Designing a minibinder for a streptococcal integrative and conjugative element protein

The target is an integrative and conjugative element protein from Streptococcus, or possibly one domain of it. Its site is an exposed β-strand edge flanked by helices bearing hydrophobic and charged side chains.

Target sequence: MVRVYKSVRLAYEAKVWIDELIQNKERKIKELSQNNFLSTLEQTLLSNHYDELNGVSFNIVLKASIGSVIEESYRNTKDYSIDEWQKLRQEMEKDIKNVNPSLETSVTPRLYLDENVLNGLDEFRYHLMKEDGATRLPRLSYIIKLVVYSYWKTQQ

Starting 67-residue binder: SLEEKRKSLQITLKEEANGIIIRLTAPPASASLEALSRFAEKFYDSPKGAEIVQAIMDDVKEMVKKI

Predicted starting complex, target first:
Amino acid sequence: MVRVYKSVRLAYEAKVWIDELIQNKERKIKELSQNNFLSTLEQTLLSNHYDELNGVSFNIVLKASIGSVIEESYRNTKDYSIDEWQKLRQEMEKDIKNVNPSLETSVTPRLYLDENVLNGLDEFRYHLMKEDGATRLPRLSYIIKLVVYSYWKTQQ
Amino acid sequence: SLEEKRKSLQITLKEEANGIIIRLTAPPASASLEALSRFAEKFYDSPKGAEIVQAIMDDVKEMVKKI
Repeated sequence: MVRVYKSVRLAYEAKVWIDELIQNKERKIKELSQNNFLSTLEQTLLSNHYDELNGVSFNIVLKASIGSVIEESYRNTKDYSIDEWQKLRQEMEKDIKNVNPSLETSVTPRLYLDENVLNGLDEFRYHLMKEDGATRLPRLSYIIKLVVYSYWKTQQ
Repeated sequence: SLEEKRKSLQITLKEEANGIIIRLTAPPASASLEALSRFAEKFYDSPKGAEIVQAIMDDVKEMVKKI
């Protein structure tokens, strides 16, 4: 797996939806720690790799991030039909007015993304432009916003 | 320095699966220099070390996908 750094200007509303996805995942991670998941994971790793890990202690940390939830959002929505995307785009544009009524500014995180995810997002830019009959290629940040919004809706 | 040797003998891996960053650190920073040296022998000085590390991370990623 190849990962690349990419700085992306995320709209305020995209950050709002991302932060909710992060909070949801962090809650699930916290629940897993209370249910012995990490202990079971460590025991399974030791069993599967005994010759290598016997006598070695290790620490596993699970965490959600802006990049990780963007990737999850892409992987869970990438197979949506064009009709589904057109509907989601219209719904997103309506919901932006509620989330960002004062047109607040964006942030520009440096993301560390799987290259295949980044390439898939770039391909989606061309696909969306072609189906809309638009004369301009949508920015990667808009595509990320749409993908995140679409996944966020499934988690409501 | 001893702390510099401790840091150079640790393996810290970061991967992502199912919206989760996985960080594996072995051995921990508090480990004795002897324990760190045994770990380095298995993973850094071994011709199979990189394959072993990847296999461990692949197992972790598969288990985390269920979250």

The binder pairs its second strand with the target's Asn59, Val61 and Lys63, and lays its third helix across the target's Leu41 and Leu45. All structures and binding outcomes here are computed predictions, not laboratory measurements. Each binder mutant is made from, and compared with, the best design so far, called the reference.

1. Does Pro27Leu improve predicted binding? Yes, greatly. Proline, in the second strand, only grazes the target's Ser57. Leucine rests against it and forms a backbone hydrogen bond with it, while binder Ala29 pairs with target Gly55. Having the backbone NH that proline lacks, and a shape suited to strands, leucine probably extends the pairing. This mutant becomes the reference.

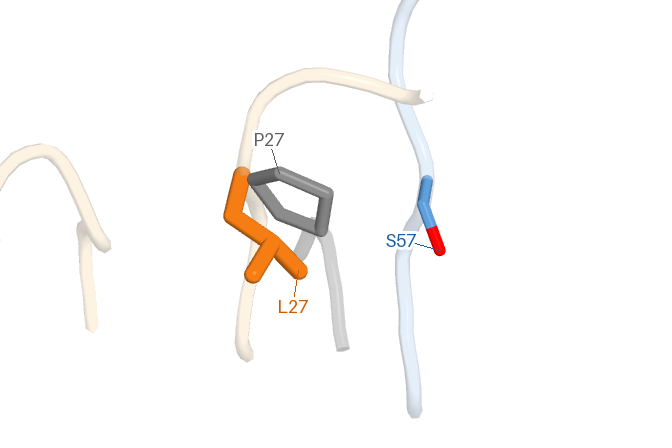
Pro27Leu beside target Ser57, with the old side chain gray, the new one orange and target residues blue. The close-ups each come from a single predicted structure, whose polar contacts are dashed; the description keeps to bonds found in a majority of the models.

2. Is Ile56Leu predicted to bind more strongly or more weakly? Neither; about equally. This third-helix position keeps the target's His49 and Leu53 but gives up Leu45, which binder Asp59 now touches. Either hydrophobic shape seems adequate, and the reference stands.

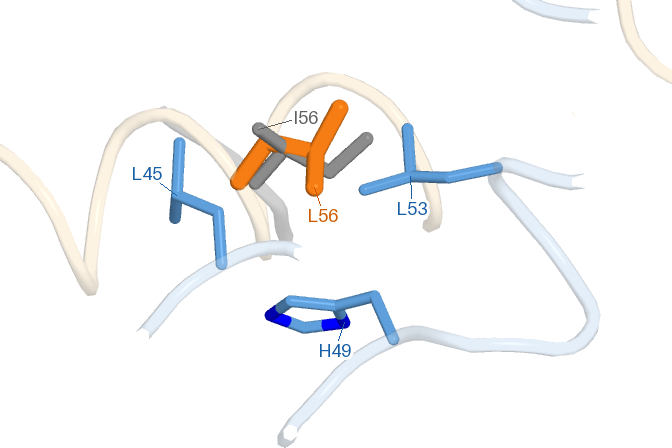
Ile56Leu with target Leu45, His49 and Leu53.

3. How does Gly19Lys change predicted affinity? It lowers it sharply. The loop glycine's backbone hydrogen-bonds to the target's Ser68, but the mutant cannot be placed reliably, so its contacts are unknown. The turn may need glycine's small size or flexibility. Glycine stays.

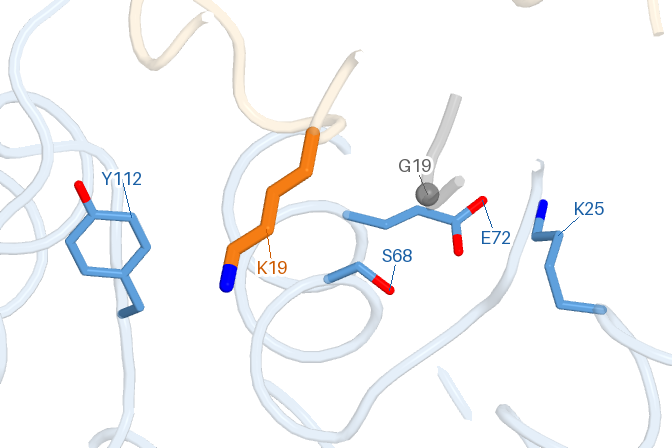
Gly19Lys laid onto the reference pose, near target Lys25, Ser68, Glu72 and Tyr112.

4. Is Ile52Lys an improvement in modelled binding? No, it is neither better nor worse. Both residues lie against the target's Glu52 from the third helix. The opposite charges bring no evident gain, and isoleucine is retained.

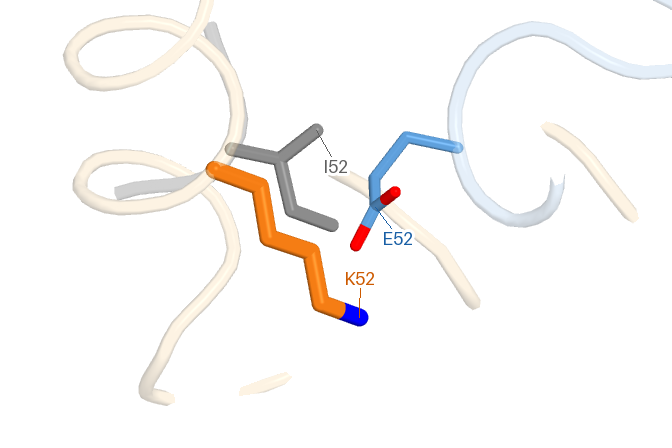
Ile52Lys beside target Glu52.

5. Stronger or weaker: which describes the expected binding of Ala26Ile/Asp59Val? Neither; it is about equal. In the strand, isoleucine meets the target's Val56 and Phe58, which alanine hardly reaches. In the third helix, valine trades hydrogen bonds to the target's Asn48 and His49 for contact with Leu45. The effects may cancel or both be small; neither mutation is kept.

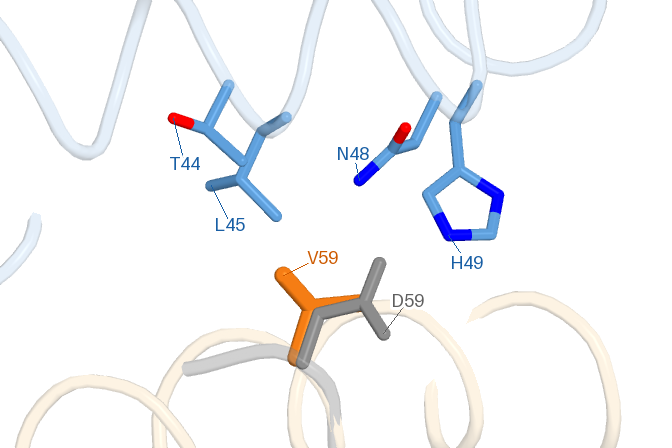
Asp59Val with target Thr44, Leu45, Asn48 and His49.

6. What does Leu27Tyr do to computed affinity? It probably leaves it unchanged. Tyrosine preserves the backbone bond to the target's Ser57 and adds contact with Phe58, suggesting that pairing matters more here than extra bulk. Leucine remains.

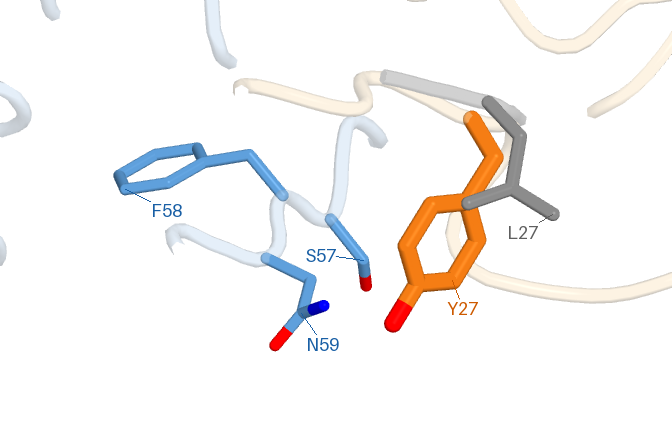
Leu27Tyr with target Ser57, Phe58 and Asn59.

7. Does Ala29Gly improve predicted binding? No, it comes out level. This loop residue loses its packing against the target's Gly55 and Val56 but still bonds to the Gly55 backbone. The methyl group appears dispensable, though the reference keeps it.

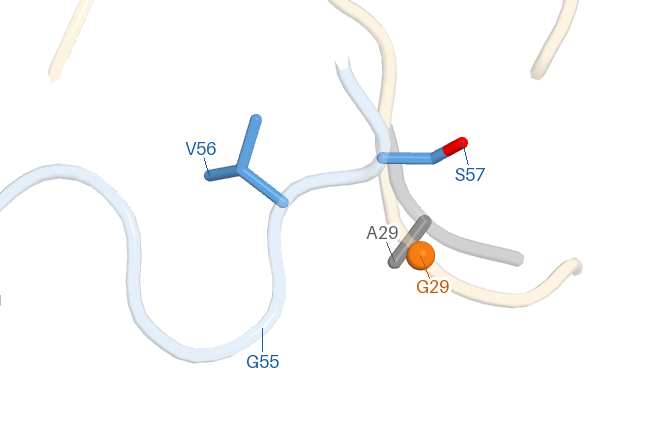
Ala29Gly with target Gly55, Val56 and Ser57.

8. Is modelled binding stronger or weaker with Ile22Gln/Ala55Asp? Much weaker. In the reference, strand residue Ile22 sits against the target's Leu62, and helix residue Ala55 just brushes the target's His49. The mutant yields no dependable complex. A polar group at a hydrophobic contact could be responsible, but the mutations are not separated, and both are dropped.

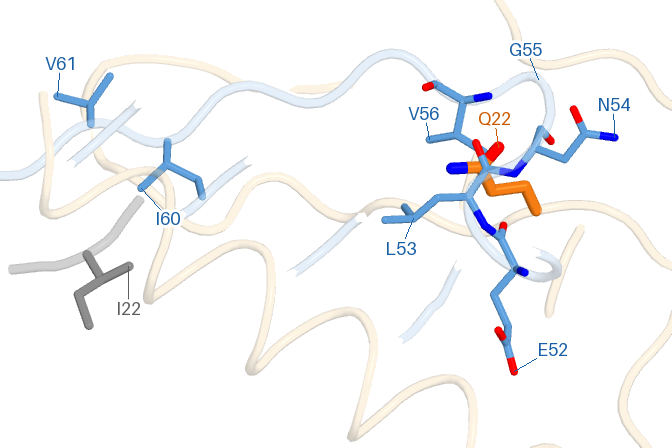
Ile22Gln laid onto the reference pose, with target residues including Leu53, Val56, Ile60 and Val61.

9. How does Met63Tyr affect expected affinity? Probably very little. This third-helix position holds on to the target's Leu41 and exchanges Thr44 for Phe37. The patch seems to accept either large side chain, and methionine stays.

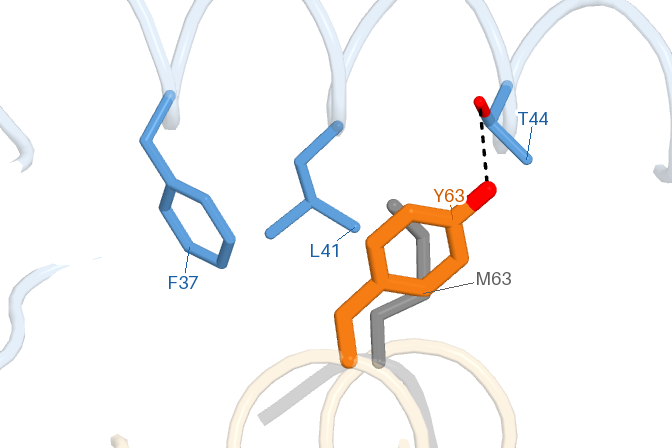
Met63Tyr with target Phe37, Leu41 and Thr44.

10. Is Leu27Arg/Lys42Ser a predicted improvement? No, nor a regression. Arginine keeps the backbone bond to the target's Ser57 without leucine's packing. Serine, in the second helix, loses lysine's hydrogen bonds to the target backbone at Asp51, Glu52 and Asn54. Those side-chain contacts look optional, and the reference is unchanged.

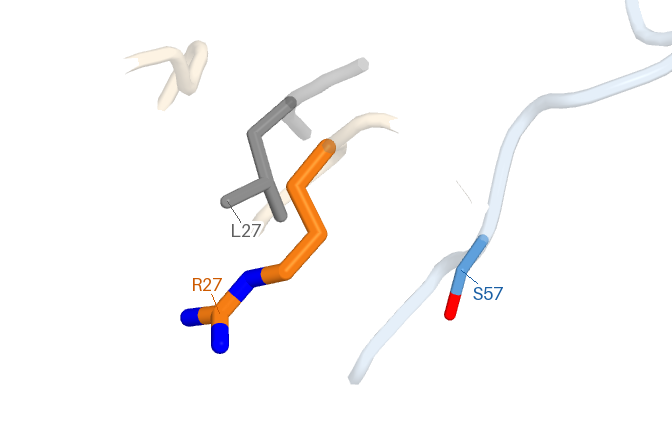
Leu27Arg beside target Ser57.

11. Does Ile22Val make computed binding stronger or weaker? Neither. Valine touches the target's Leu62 as isoleucine does. Both are hydrophobic, β-branched strand formers, which likely explains the tolerance. Isoleucine is retained.

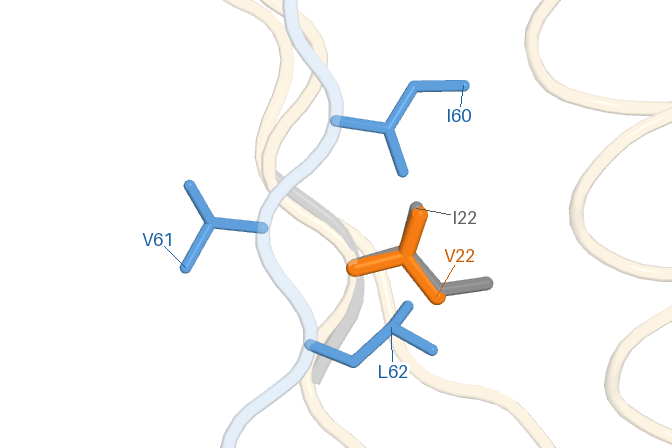
Ile22Val with target Ile60, Val61 and Leu62.

12. How does Asn18Tyr/Thr25Tyr change predicted affinity? It lowers it greatly. Binder loop position 18 loses its backbone hydrogen bond to the target's Lys25, and strand position 25 switches its pairing from the target's Asn59 to Ser57. The binder shifts, shedding contacts with target Ile29, Leu41 and Ser68. Either bulky ring might disturb the strand's alignment; neither is kept.

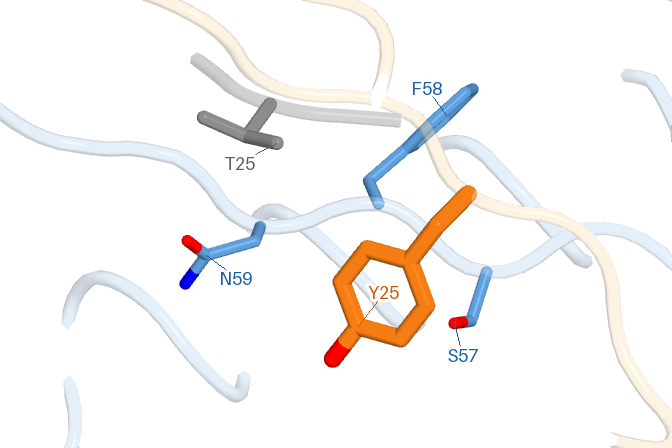
Thr25Tyr with target Ser57, Phe58 and Asn59, the old binder laid onto the new pose.

13. Does Asp59Trp improve modelled binding? Yes. Aspartate's hydrogen bonds to the target's Asn48 and His49 give way to tryptophan's contacts with Phe37 and Leu41, and nearby packing rearranges. Covering this hydrophobic patch with a broad ring plausibly outweighs the lost polar bonds. This mutant becomes the reference.

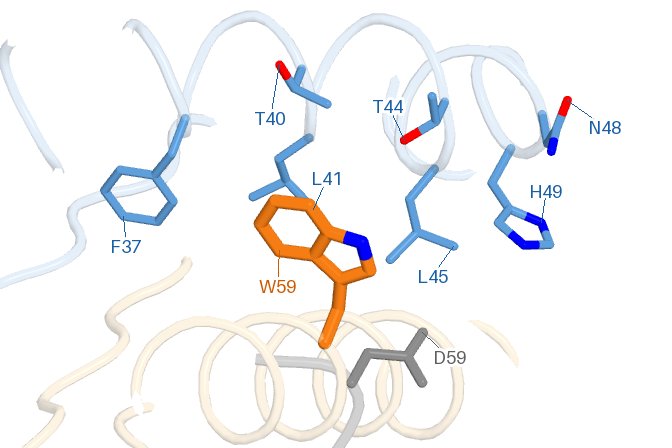
Asp59Trp with target residues including Phe37, Leu41, Asn48 and His49.

14. Stronger or weaker: what is predicted for Lys42Asp? Neither; binding is about equal. Lysine leans on the target's Glu52, whereas aspartate makes no lasting contact. Even charge reversal is tolerated, so the position seems to contribute little. Lysine stays.

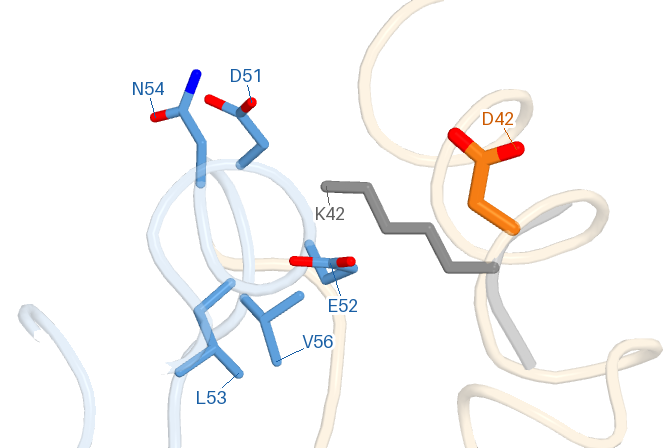
Lys42Asp with target residues including Asp51, Glu52 and Asn54.

15. What does Ile20Tyr/Ala26Leu do to expected affinity? It probably raises it. Tyrosine keeps the target's Lys25, Ile29 and Leu62 and adds Lys28; lysine's long hydrocarbon stem can suit an aromatic ring. Farther along the strand, leucine meets the target's Val56 instead of Phe58. Binder Trp59 also gains target Thr44 and Leu45. Neither mutation can be credited alone, and both enter the reference.

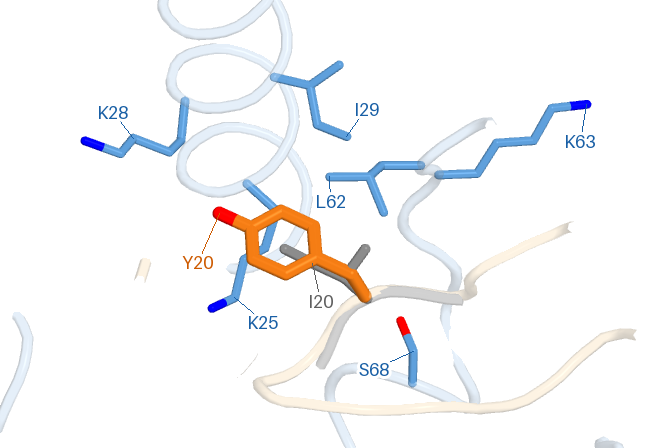
Ile20Tyr with target residues including Lys25, Lys28, Ile29 and Leu62.

16. Is Leu27Asp an improvement in predicted binding? No, a large regression. Leucine pairs with the target's Ser57, while the mutant has no trustworthy placement from which to read contacts. Since tyrosine and arginine preserve that pairing, aspartate's poor fit to strands, or perhaps its negative charge, may be the cause. Leucine remains.

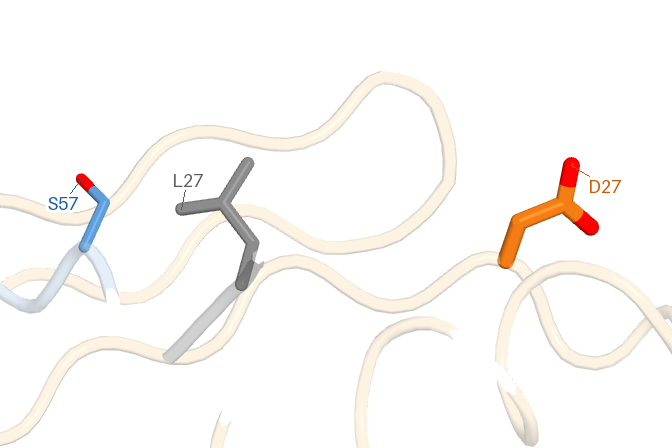
Leu27Asp laid onto the reference pose, beside target Ser57.

17. Is computed binding stronger or weaker with Phe43Tyr? About the same. The second-helix ring still touches the target's Val56, and tyrosine adds a hydrogen bond to the target's Glu52 backbone. That bond may merely replace one to water, and the mutation is not kept.

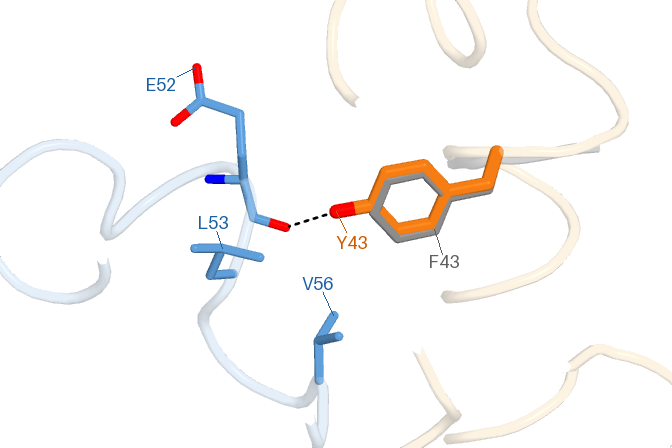
Phe43Tyr with target Glu52, Leu53 and Val56.

The best design overall is Ile20Tyr/Ala26Leu/Pro27Leu/Asp59Trp, predicted to bind far better than the start.

Final sequence: SLEEKRKSLQITLKEEANGYIIRLTLLPASASLEALSRFAEKFYDSPKGAEIVQAIMDWVKEMVKKI

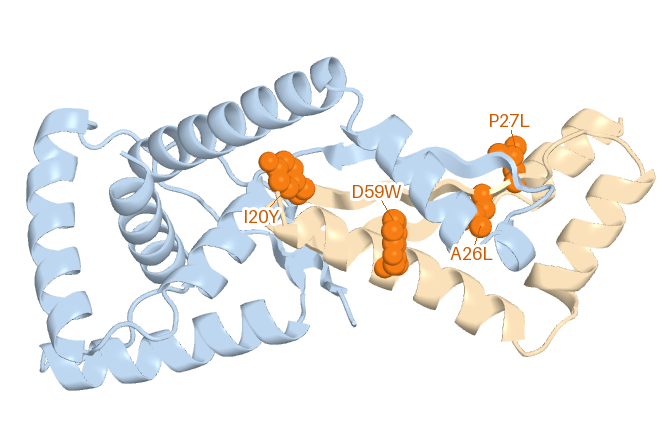
The final complex, with the target pale blue, the binder pale orange and side chains that differ from the start as orange spheres.

Against this target, the predictions favor extended backbone pairing, joining binder positions 21, 23, 25, 27 and 29 to the target's edge from Lys63 to Gly55. Binder position 27 needs a strand-compatible residue with a backbone NH: leucine, tyrosine or arginine serves, while proline and aspartate fare poorly.

They also favor hydrophobic cover beside that strand. In the binder, this means isoleucine or valine at 22, tyrosine at 20 together with leucine at 26, and tryptophan at 59 over the target's Leu41 patch, supported by large, mostly nonpolar residues at 56 and 63. Binder positions 29, 42, 43 and 52 tolerate the changes tried without gaining from them. The predictions argue against lysine in place of Gly19, polar residues at 22 and 55 together, and bulky rings at 18 and 25 together.